# Substitutions at a Minibinder Interface with a DUF4430 Domain-Containing Protein

The target was a DUF4430 domain-containing protein from *Ralstonia solanacearum*.

Target sequence: QSLQLAFVQGQSASQPDPFTYTLEYYGYSQSTQYPGYLGYELESINTFDADASHYWELAVNGQPSSSGIDTTFPNPGATVTFTYQTINTRHLAANSRQKAIQERRAARSGVRLPEPA

Starting binder: GRRYRLPQPKSSRILPPEPDDPDVDFRRLVILEAEDENGRRRLWRLETFYYKDRGPIAVLRQIQ

Predicted structure:
């Protein structure tokens, strides 16, 4: 069962307090160093937007996933977490999928990602 | 990259922190309904913890 199917964005029908989620589809990596499917990524929960220097880390039962929300299939009863945090260069070096996404985010905003080779 | 917006949740409410969570400023509990790959409607509980001095954490579990 895909996490994408469980993800919903909207606003409260009975309350003036809106609640929103958004996903973005990144398709496939354009990097020659690590080609592969990037998929869907959580972009925002309410006002907490992913950008060049922020992201939502997906984990299942406390273990960070190396795949996106649409290709992560937790067992029934699993706990899925998304942690909003700041990107740093050590973290990017350890996670090539996230690095590719952050490069797309930086290019989209006109900001160059200062990543050592 | 494309952004997607999905249907609104069945319910949403803001809750105070539980007594054993001193770092949490408040939390939001959302009940979501989505179809699985077989077309079955499933309910999900999404609890987002908003902290005073770090980024939020959202916890998602299937409840049916």
């Amino acid at each position: 069962q895909s996490l994408q199917l469980a993800f919903v964005q909207g606003q409260s029908a009975s309350q003036p307090d809106p609640f929103t989620y958004t996903l973005e589809y990144y398709g496939y990596s354009q990097s020659t160093q690590y080609p592969g499917y990037l998929g869907y990524e959580l972009e925002s929960i309410n006002t907490f937007d992913a950008d060049a220097s922020h992201y939502w880390e997906l984990a299942v039962n406390g273990q960070p996933s190396s795949s996106g929300i649409d290709t992560t299939f937790p067992n029934p009863g699993a706990t899925v977490t998304f942690t909003y945090q700041t990107i740093n260069t050590r973290h990017l070096a350890a996670n090539s999928r996230q690095k590719a996404i952050q490069e797309r985010r930086a290019a989209r905003s006109g900001v160059r990602l200062p990543e050592p080779a | 990259g494309r952004r997607y917006r999905l249907p609104q949740p069945k319910s949403s409410r803001i809750l105070p922190p539980e007594p054993d969570d001193p770092d949490v400023d408040f939390r939001r509990l959302v009940i979501l309904e989505a179809e699985d790959e077989n077309g079955r409607r499933r309910l999900w509980r999404l609890e987002t913890f908003y902290y005073k001095d770090r980024g939020p954490i959202a916890v998602l579990r299937q409840i049916q």

The structures and the binding outcomes below were all computed, each outcome being a prediction drawn from a modelled interface and not a measurement.

## 1. Thr48 to Val

Thr48 sat on the binder's fourth strand and made no steady contact with the target. The substitution exchanged its hydroxyl group for a methyl group.

The Thr48 to Val variant was predicted to bind more strongly, by a plain margin, and it became the working design. Val48 now packed against the target's Phe19. A likely reason is that a purely nonpolar side chain suits an aromatic neighbour better than a polar one does.

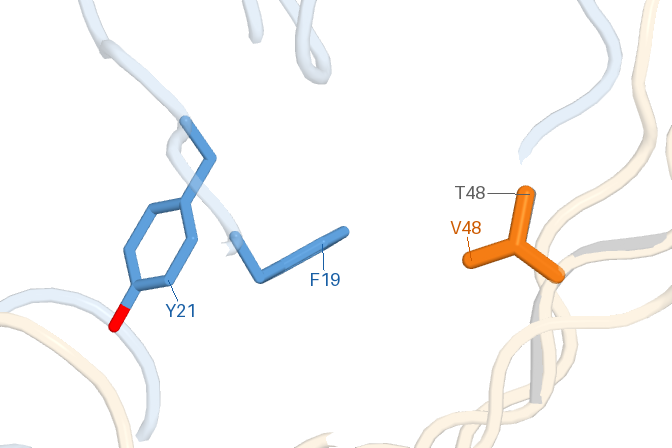
Thr48 (gray) and its replacement Val (orange) in the binder, with the target's Phe19 and Tyr21 in blue. The close-ups each come from a single predicted structure, whose polar contacts are dashed; the text counts only contacts that most of the models share.

## 2. Gln8 to Leu, Glu35 to Arg and Tyr50 to Ser

Three binder positions changed together. Gln8, on the first strand, hydrogen-bonded to the target's Gln15; Glu35, on the third, only grazed Leu5; and Tyr50, on the fourth, packed against Phe48.

The triple substitution in the binder was predicted to weaken binding to the target severely, so the working design stood. Leu8 packed on the target's Ser12 and paired with it backbone to backbone, and the backbone of Arg35 hydrogen-bonded to Gln9. Ser50, however, touched nothing steadily, and the binder's Leu32 lost its packing on Tyr21. The loss of an aromatic contact at position 50 may have contributed, but the three changes cannot be separated.

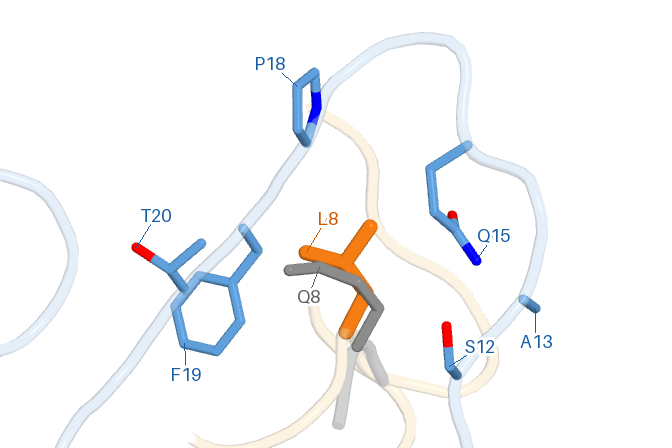
Gln8 to Leu in the binder, with the target's Ser12, Ala13, Gln15, Pro18, Phe19 and Thr20.

## 3. Pro7 to Lys and Lys10 to Leu

Pro7, on the first strand, brushed the target's Val8, Gly10, Gln11 and Tyr21. Lys10, on the second, had no steady contact.

From what the model said, the pair likely enhanced binding, again plainly, and both substitutions were carried forward. Neither new side chain explained this: Lys7 only brushed Ala6 and Tyr21, and Leu10 touched nothing steadily. The pose had shifted instead. The binder's first two residues now met the target's Pro74, Asn75 and Pro76, while Arg2 gave up its backbone pairing with Tyr25 and Arg3 its salt bridges with Glu24 and Glu43. Which substitution mattered remained open.

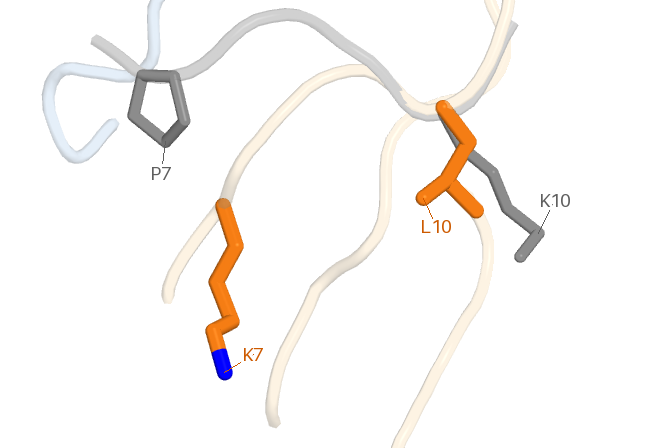
Pro7 to Lys and Lys10 to Leu, with the old binder laid onto the new pose and no target residue close enough to be drawn.

## 4. Pro9 to Ser and Arg61 to Phe

Pro9, in a loop, packed against the target's Ala6, Val8, Phe19 and Tyr21. Arg61, on the fifth strand, packed on Thr79 and hydrogen-bonded to it.

The mutant with Pro9 to Ser and Arg61 to Phe was classified by the model as affinity-reducing, and it was set aside. Ser9 kept no steady contact, and Phe61 packed on Gly77 in place of the Thr79 contacts. A small polar residue among largely nonpolar neighbours and the lost hydrogen bond are both plausible causes; this pair could not tell them apart.

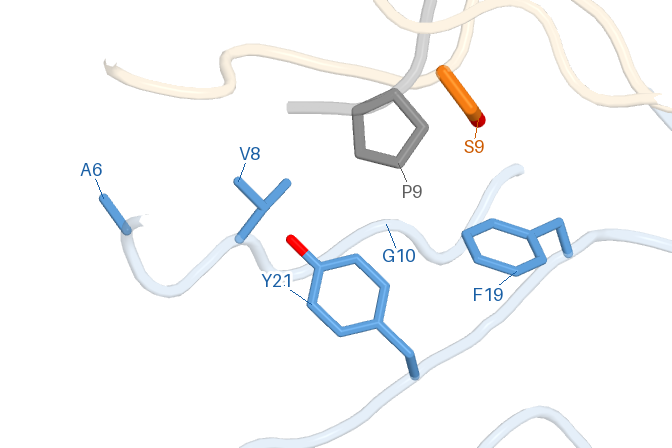
Pro9 to Ser in the binder, with the target's Ala6, Val8, Gly10, Phe19 and Tyr21.

## 5. Pro9 to Ala

Here position 9 changed alone, with Pro9 making the same contacts as before.

Per the model, binding after Pro9 to Ala, relative to the working design, moved neither up nor down to any real extent, and the proline was retained. Ala9 merely brushed Phe19. Most of the packing at this position could therefore be lost at little predicted cost, perhaps because alanine is at least still nonpolar.

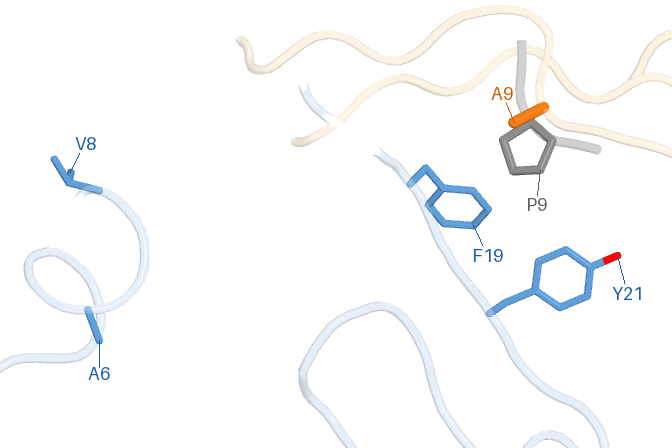
Pro9 to Ala in the binder, with the target's Ala6, Val8, Phe19 and Tyr21.

## 6. Leu6 to Val and Ala58 to Met

Leu6, on the first strand, packed on the target's Leu3 and paired through its backbone with Gln4. Ala58, on the fifth, paired backbone to backbone with Phe82.

The variant with Leu6 to Val and Ala58 to Met was predicted to bind far less strongly, and it was not kept. Yet contacts had been gained: Val6 packed on Phe7 and Tyr21, and Met58 on Phe7, Phe19, Ile45 and Phe82, with its backbone pairing intact. The pose had also shifted, and the first two binder residues lost their contacts with Pro74, Asn75 and Pro76. The bulk of methionine may have forced that shift, though the contacts alone do not settle it.

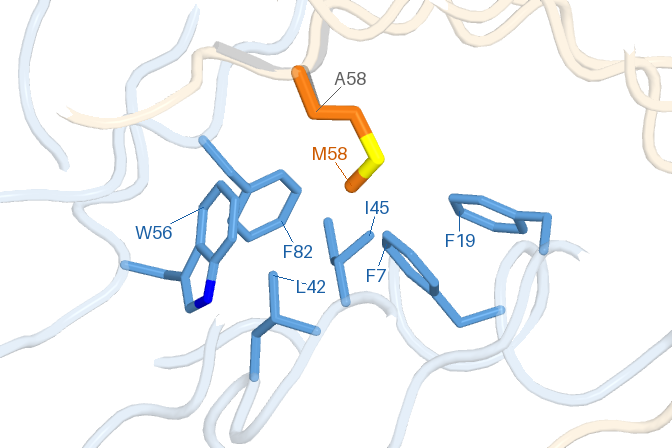
Ala58 to Met in the binder, with the target's Phe7, Phe19, Leu42, Ile45, Trp56 and Phe82.

## 7. Val30 to Trp

Val30, on the third strand, packed against the target's Phe19. Tryptophan is also nonpolar but much larger.

Val30 to Trp in the binder was predicted to weaken binding to the target by a large margin, and valine stayed. The model could not place the variant reliably, so no new contacts could be read. The likeliest reason is size: the space that held valine probably had no room for an indole ring.

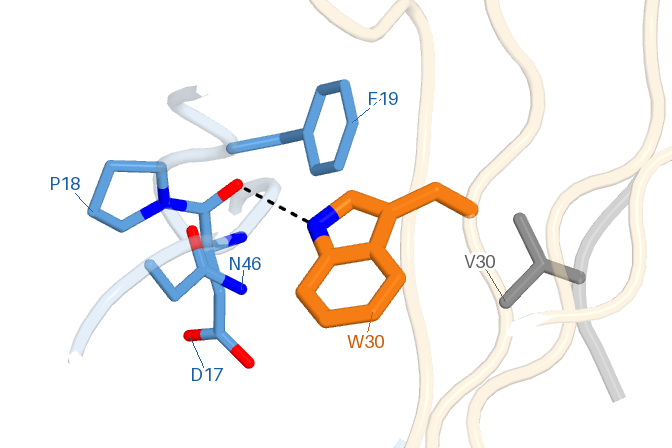
Val30 to Trp in the binder, with the target's Asp17, Pro18, Phe19 and Asn46.

## 8. Pro56 to Ala and Ile57 to Leu

Pro56, in a loop, packed on the target's Phe48, Trp56 and Tyr84 and paired through its backbone with Tyr84. Ile57, on the fifth strand, packed on Thr83.

From what the model said, the pair likely had almost no effect on binding, and the working design was unchanged. Ala56 kept the backbone pairing and the packing on Phe48 and Trp56, losing only that on Tyr84, while Leu57 reached Thr81 as well as Thr83. Both replacements were nonpolar and preserved most of the contacts, which probably explains the small effect.

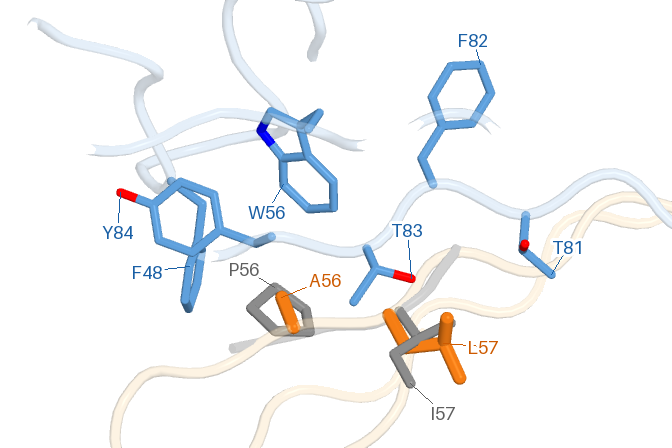
Pro56 to Ala and Ile57 to Leu in the binder, with the target's Phe48, Trp56, Thr81, Phe82, Thr83 and Tyr84.

## 9. Ser12 to Gln and Arg28 to Leu

Ser12, on the second strand, lightly touched the target's Asp17 and Phe19. Arg28, on the third, formed a salt bridge with Asp17, hydrogen-bonded to the backbone of Asp17 and Pro18, and packed on Phe19.

The mutant with Ser12 to Gln and Arg28 to Leu was classified by the model as strongly affinity-reducing, and it was rejected. Gln12 packed on Pro18 and hydrogen-bonded to the backbone of Phe19, but Leu28 only packed on Pro18. Leucine carries no charge to answer Asp17, which probably accounts for much of the loss, although the substitution at position 12 was not isolated.

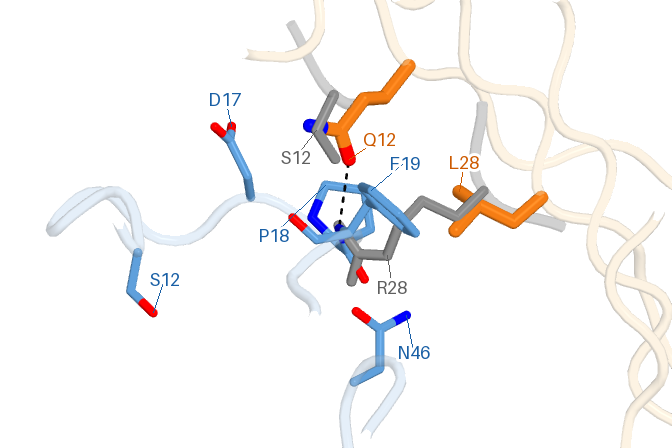
Arg28 to Leu and Ser12 to Gln in the binder, with the target's Ser12, Asp17, Pro18, Phe19 and Asn46.

## 10. Arg28 to Asn and Trp44 to Thr

Arg28 changed again, this time to a shorter, polar but uncharged residue. Trp44, on the fourth strand, had no steady contact with the target.

Per the model, binding after Arg28 to Asn and Trp44 to Thr, relative to the working design, moved sharply downward, and neither substitution was adopted. No trustworthy pose emerged. The missing positive charge opposite Asp17 is again a likely factor, but the loss of Trp44 may have contributed.

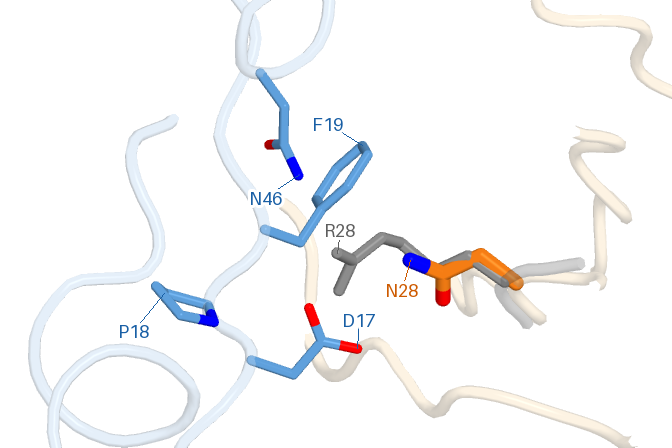
Arg28 to Asn, with the variant laid onto the earlier design's pose, and the target's Asp17, Pro18, Phe19 and Asn46.

## 11. Leu10 to Phe

Leu10, introduced in the third variant, still made no steady contact from the second strand.

The Leu10 to Phe variant was predicted to bind about as strongly as the working design, which therefore kept its leucine. Phe10 packed on the target's Gly10, Phe19 and Tyr21, and its backbone hydrogen-bonded to Gln15. The pose shifted as well: Arg3 regained a salt bridge with Glu24, while the contacts of Gly1 and Arg2 with Pro74, Asn75 and Pro76 disappeared. These gains and losses may have roughly cancelled.

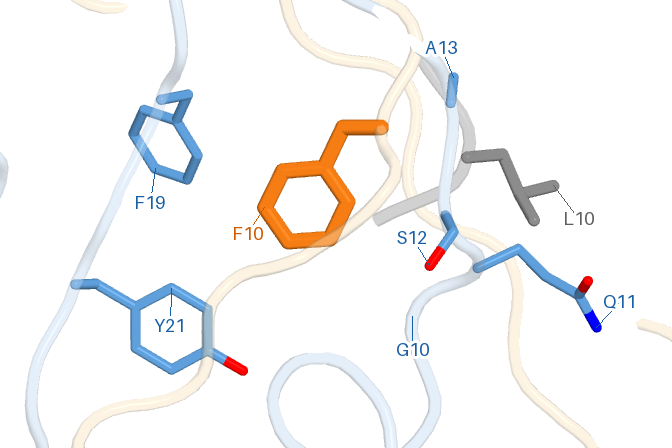
Leu10 to Phe in the binder, with the target's Gly10, Gln11, Ser12, Ala13, Phe19 and Tyr21.

## 12. Leu6 to Phe, Ile14 to Val and Pro56 to Val

Leu6 packed on the target's Leu3 and paired with Gln4, Ile14 on the second strand packed on Asp17, and Pro56 held its place against Phe48, Trp56 and Tyr84.

The three substitutions together were predicted to weaken binding to the target, and the working design was retained. Phe6 only grazed Ala6 and Tyr21, and Val14 only grazed Asp17, whereas Val56 preserved every contact of the proline. In the shifted pose, Glu18 gained salt bridges with Arg104, Arg105 and Arg108, but the first two binder residues lost their contacts with Pro74, Asn75 and Pro76. Weaker packing at positions 6 and 14 is a possible reason.

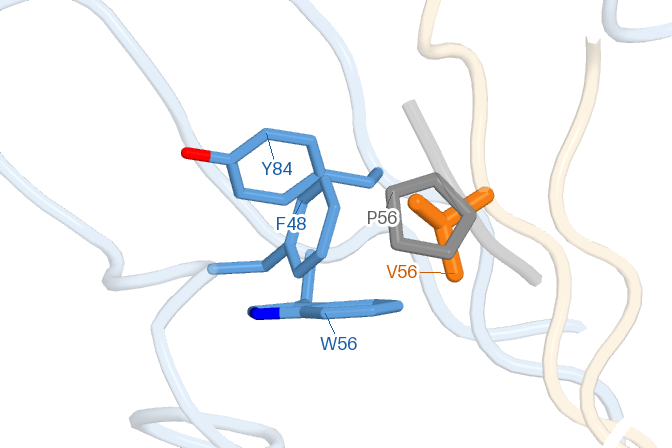
Pro56 to Val, with the old binder laid onto the new pose, and the target's Phe48, Trp56 and Tyr84.

## 13. Leu6 to Phe, Asp25 to Arg and Asp53 to Asn

Leu6 to Phe returned in different company. Asp25, on the third strand, and Asp53, in a loop, had no steady contact with the target.

From what the model said, this trio likely enhanced binding by a plain margin, and all three substitutions entered the working design. Phe6 packed on Leu3, as leucine had, though the backbone pairing with Gln4 was gone. Arg25 and Asn53 still touched nothing steadily. The contacts did not explain the gain, and no single substitution could be credited.

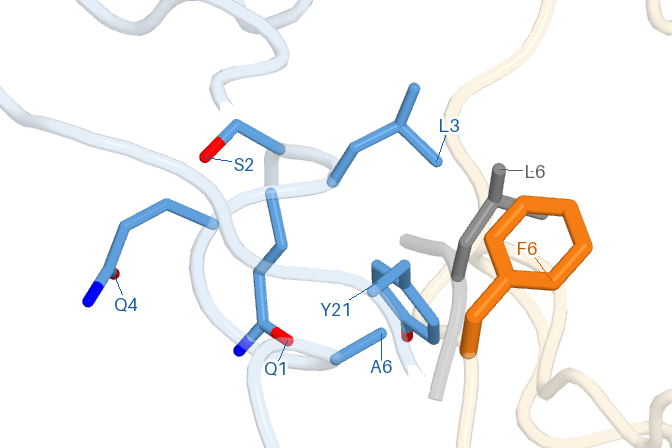
Leu6 to Phe in the binder, with the target's Gln1, Ser2, Leu3, Gln4, Ala6 and Tyr21.

## 14. Tyr4 to Thr, Ile14 to Leu and Ala58 to Phe

Tyr4, in the loop near the start of the binder, lightly touched the target's Ser2, Leu3, Pro74 and Pro76. Ile14 packed on Asp17, and Ala58 paired with Phe82 through its backbone.

The mutant with Tyr4 to Thr, Ile14 to Leu and Ala58 to Phe was classified by the model as strongly affinity-reducing, and it was discarded. Its placement was too uncertain for contacts to be read. Phenylalanine is far larger than alanine, so crowding at position 58 is a reasonable suspicion, but not an isolated cause.

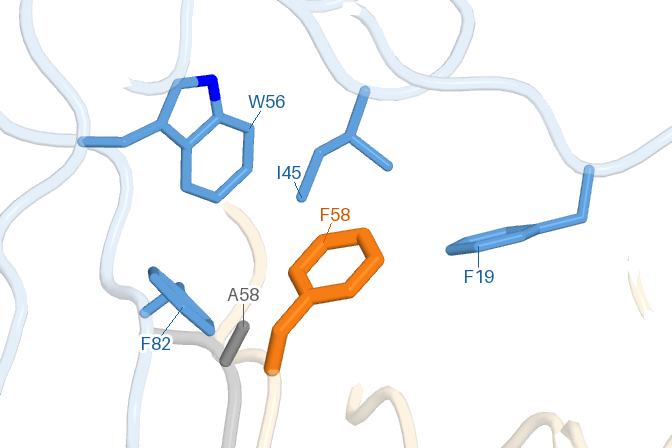
Ala58 to Phe in the binder, with the target's Phe19, Ile45, Trp56 and Phe82.

## 15. Tyr4 to Trp and Pro56 to Tyr

Tyr4 made the same light contacts as before, and Pro56 still packed on Phe48, Trp56 and Tyr84 while pairing with Tyr84.

Per the model, binding after Tyr4 to Trp and Pro56 to Tyr, relative to the working design, moved far downward, and both original residues remained. Again the pose was unreliable. A bulky tyrosine may not have fitted where proline had, although Trp4 could equally have been at fault.

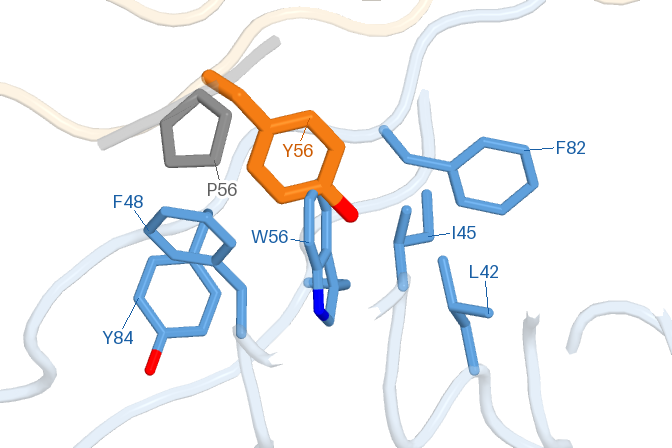
Pro56 to Tyr, with the variant laid onto the earlier design's pose, and the target's Leu42, Ile45, Phe48, Trp56, Phe82 and Tyr84.

## 16. Arg2 to Lys, Tyr4 to His and Gln8 to Asn

Arg2 paired through its backbone with the target's Pro74 and packed on Pro76, Tyr4 made its light contacts, and Gln8 packed on Val8.

The variant with Arg2 to Lys, Tyr4 to His and Gln8 to Asn was predicted to bind less strongly, and it was not carried forward. The pose shifted: Lys2, His4 and Asn8 paired through their backbones with Tyr25, Leu23 and Phe19, and Arg3 regained salt bridges with Glu24 and Glu43. In exchange, the contacts with Pro74, Asn75 and Pro76 vanished, as did the packing of Phe6 on Leu3. Those losses may have outweighed the gains.

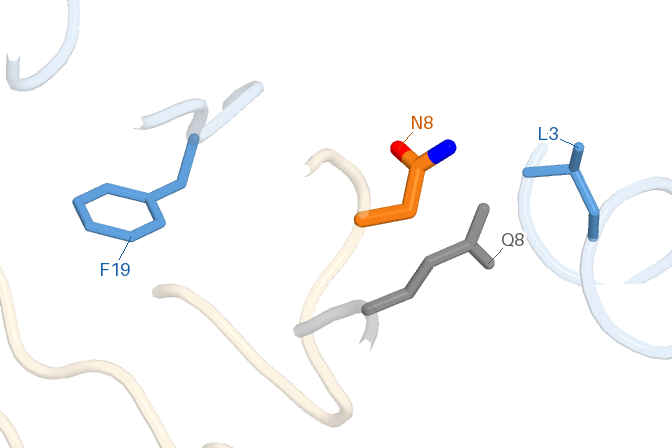
Gln8 to Asn, with the old binder laid onto the new pose, and the target's Leu3 and Phe19.

## The best design

The thirteenth variant remained the best overall and was predicted to bind far better than the starting binder. It combined Leu6 to Phe, Pro7 to Lys, Lys10 to Leu, Asp25 to Arg, Thr48 to Val and Asp53 to Asn.

Final binder: GRRYRFKQPLSSRILPPEPDDPDVRFRRLVILEAEDENGRRRLWRLEVFYYKNRGPIAVLRQIQ

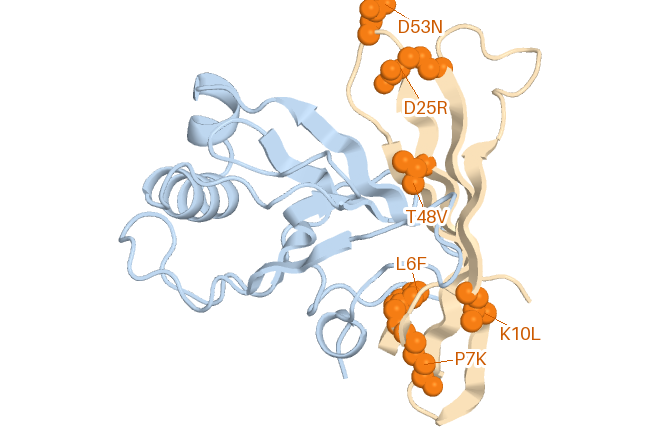
The whole final complex, with the target in pale blue, the binder in pale orange and the side chains that differ from the start as orange spheres.

## What this target wants from a binder

The predictions favoured a compact nonpolar surface around the target's Phe19, supplied in the final design chiefly by Val30 and Leu46. Valine at 48 was supported by a single substitution, although its own contact with Phe19 was no longer steady in the final model. The warning against tryptophan at 30 also rested on a single substitution. Position 9 tolerated alanine; serine appeared only in a weaker pair.

Beside this surface, position 28 favoured arginine, whose positive charge met Asp17. Both uncharged replacements fell far behind, though each had a companion.

At position 56, a compact nonpolar residue seemed sufficient: alanine held level alongside Leu57, valine kept the contacts within a weaker trio, and tyrosine appeared in a failed pair. Tyr50 supplied an aromatic contact to Phe48 that was probably worth keeping.

The fifth strand paired with the target's backbone through Ala58 and Leu60. Position 58 seemed to need a small side chain, since methionine and phenylalanine both featured in large predicted losses, never alone.

The start of the chain was harder to read. Phenylalanine at position 6 appeared in both a better and a worse trio, and every change to Tyr4 came in a losing combination. The gains that accompanied Lys7, Leu10, Arg25 and Asn53 are best treated as properties of their combinations, not as rules for those positions.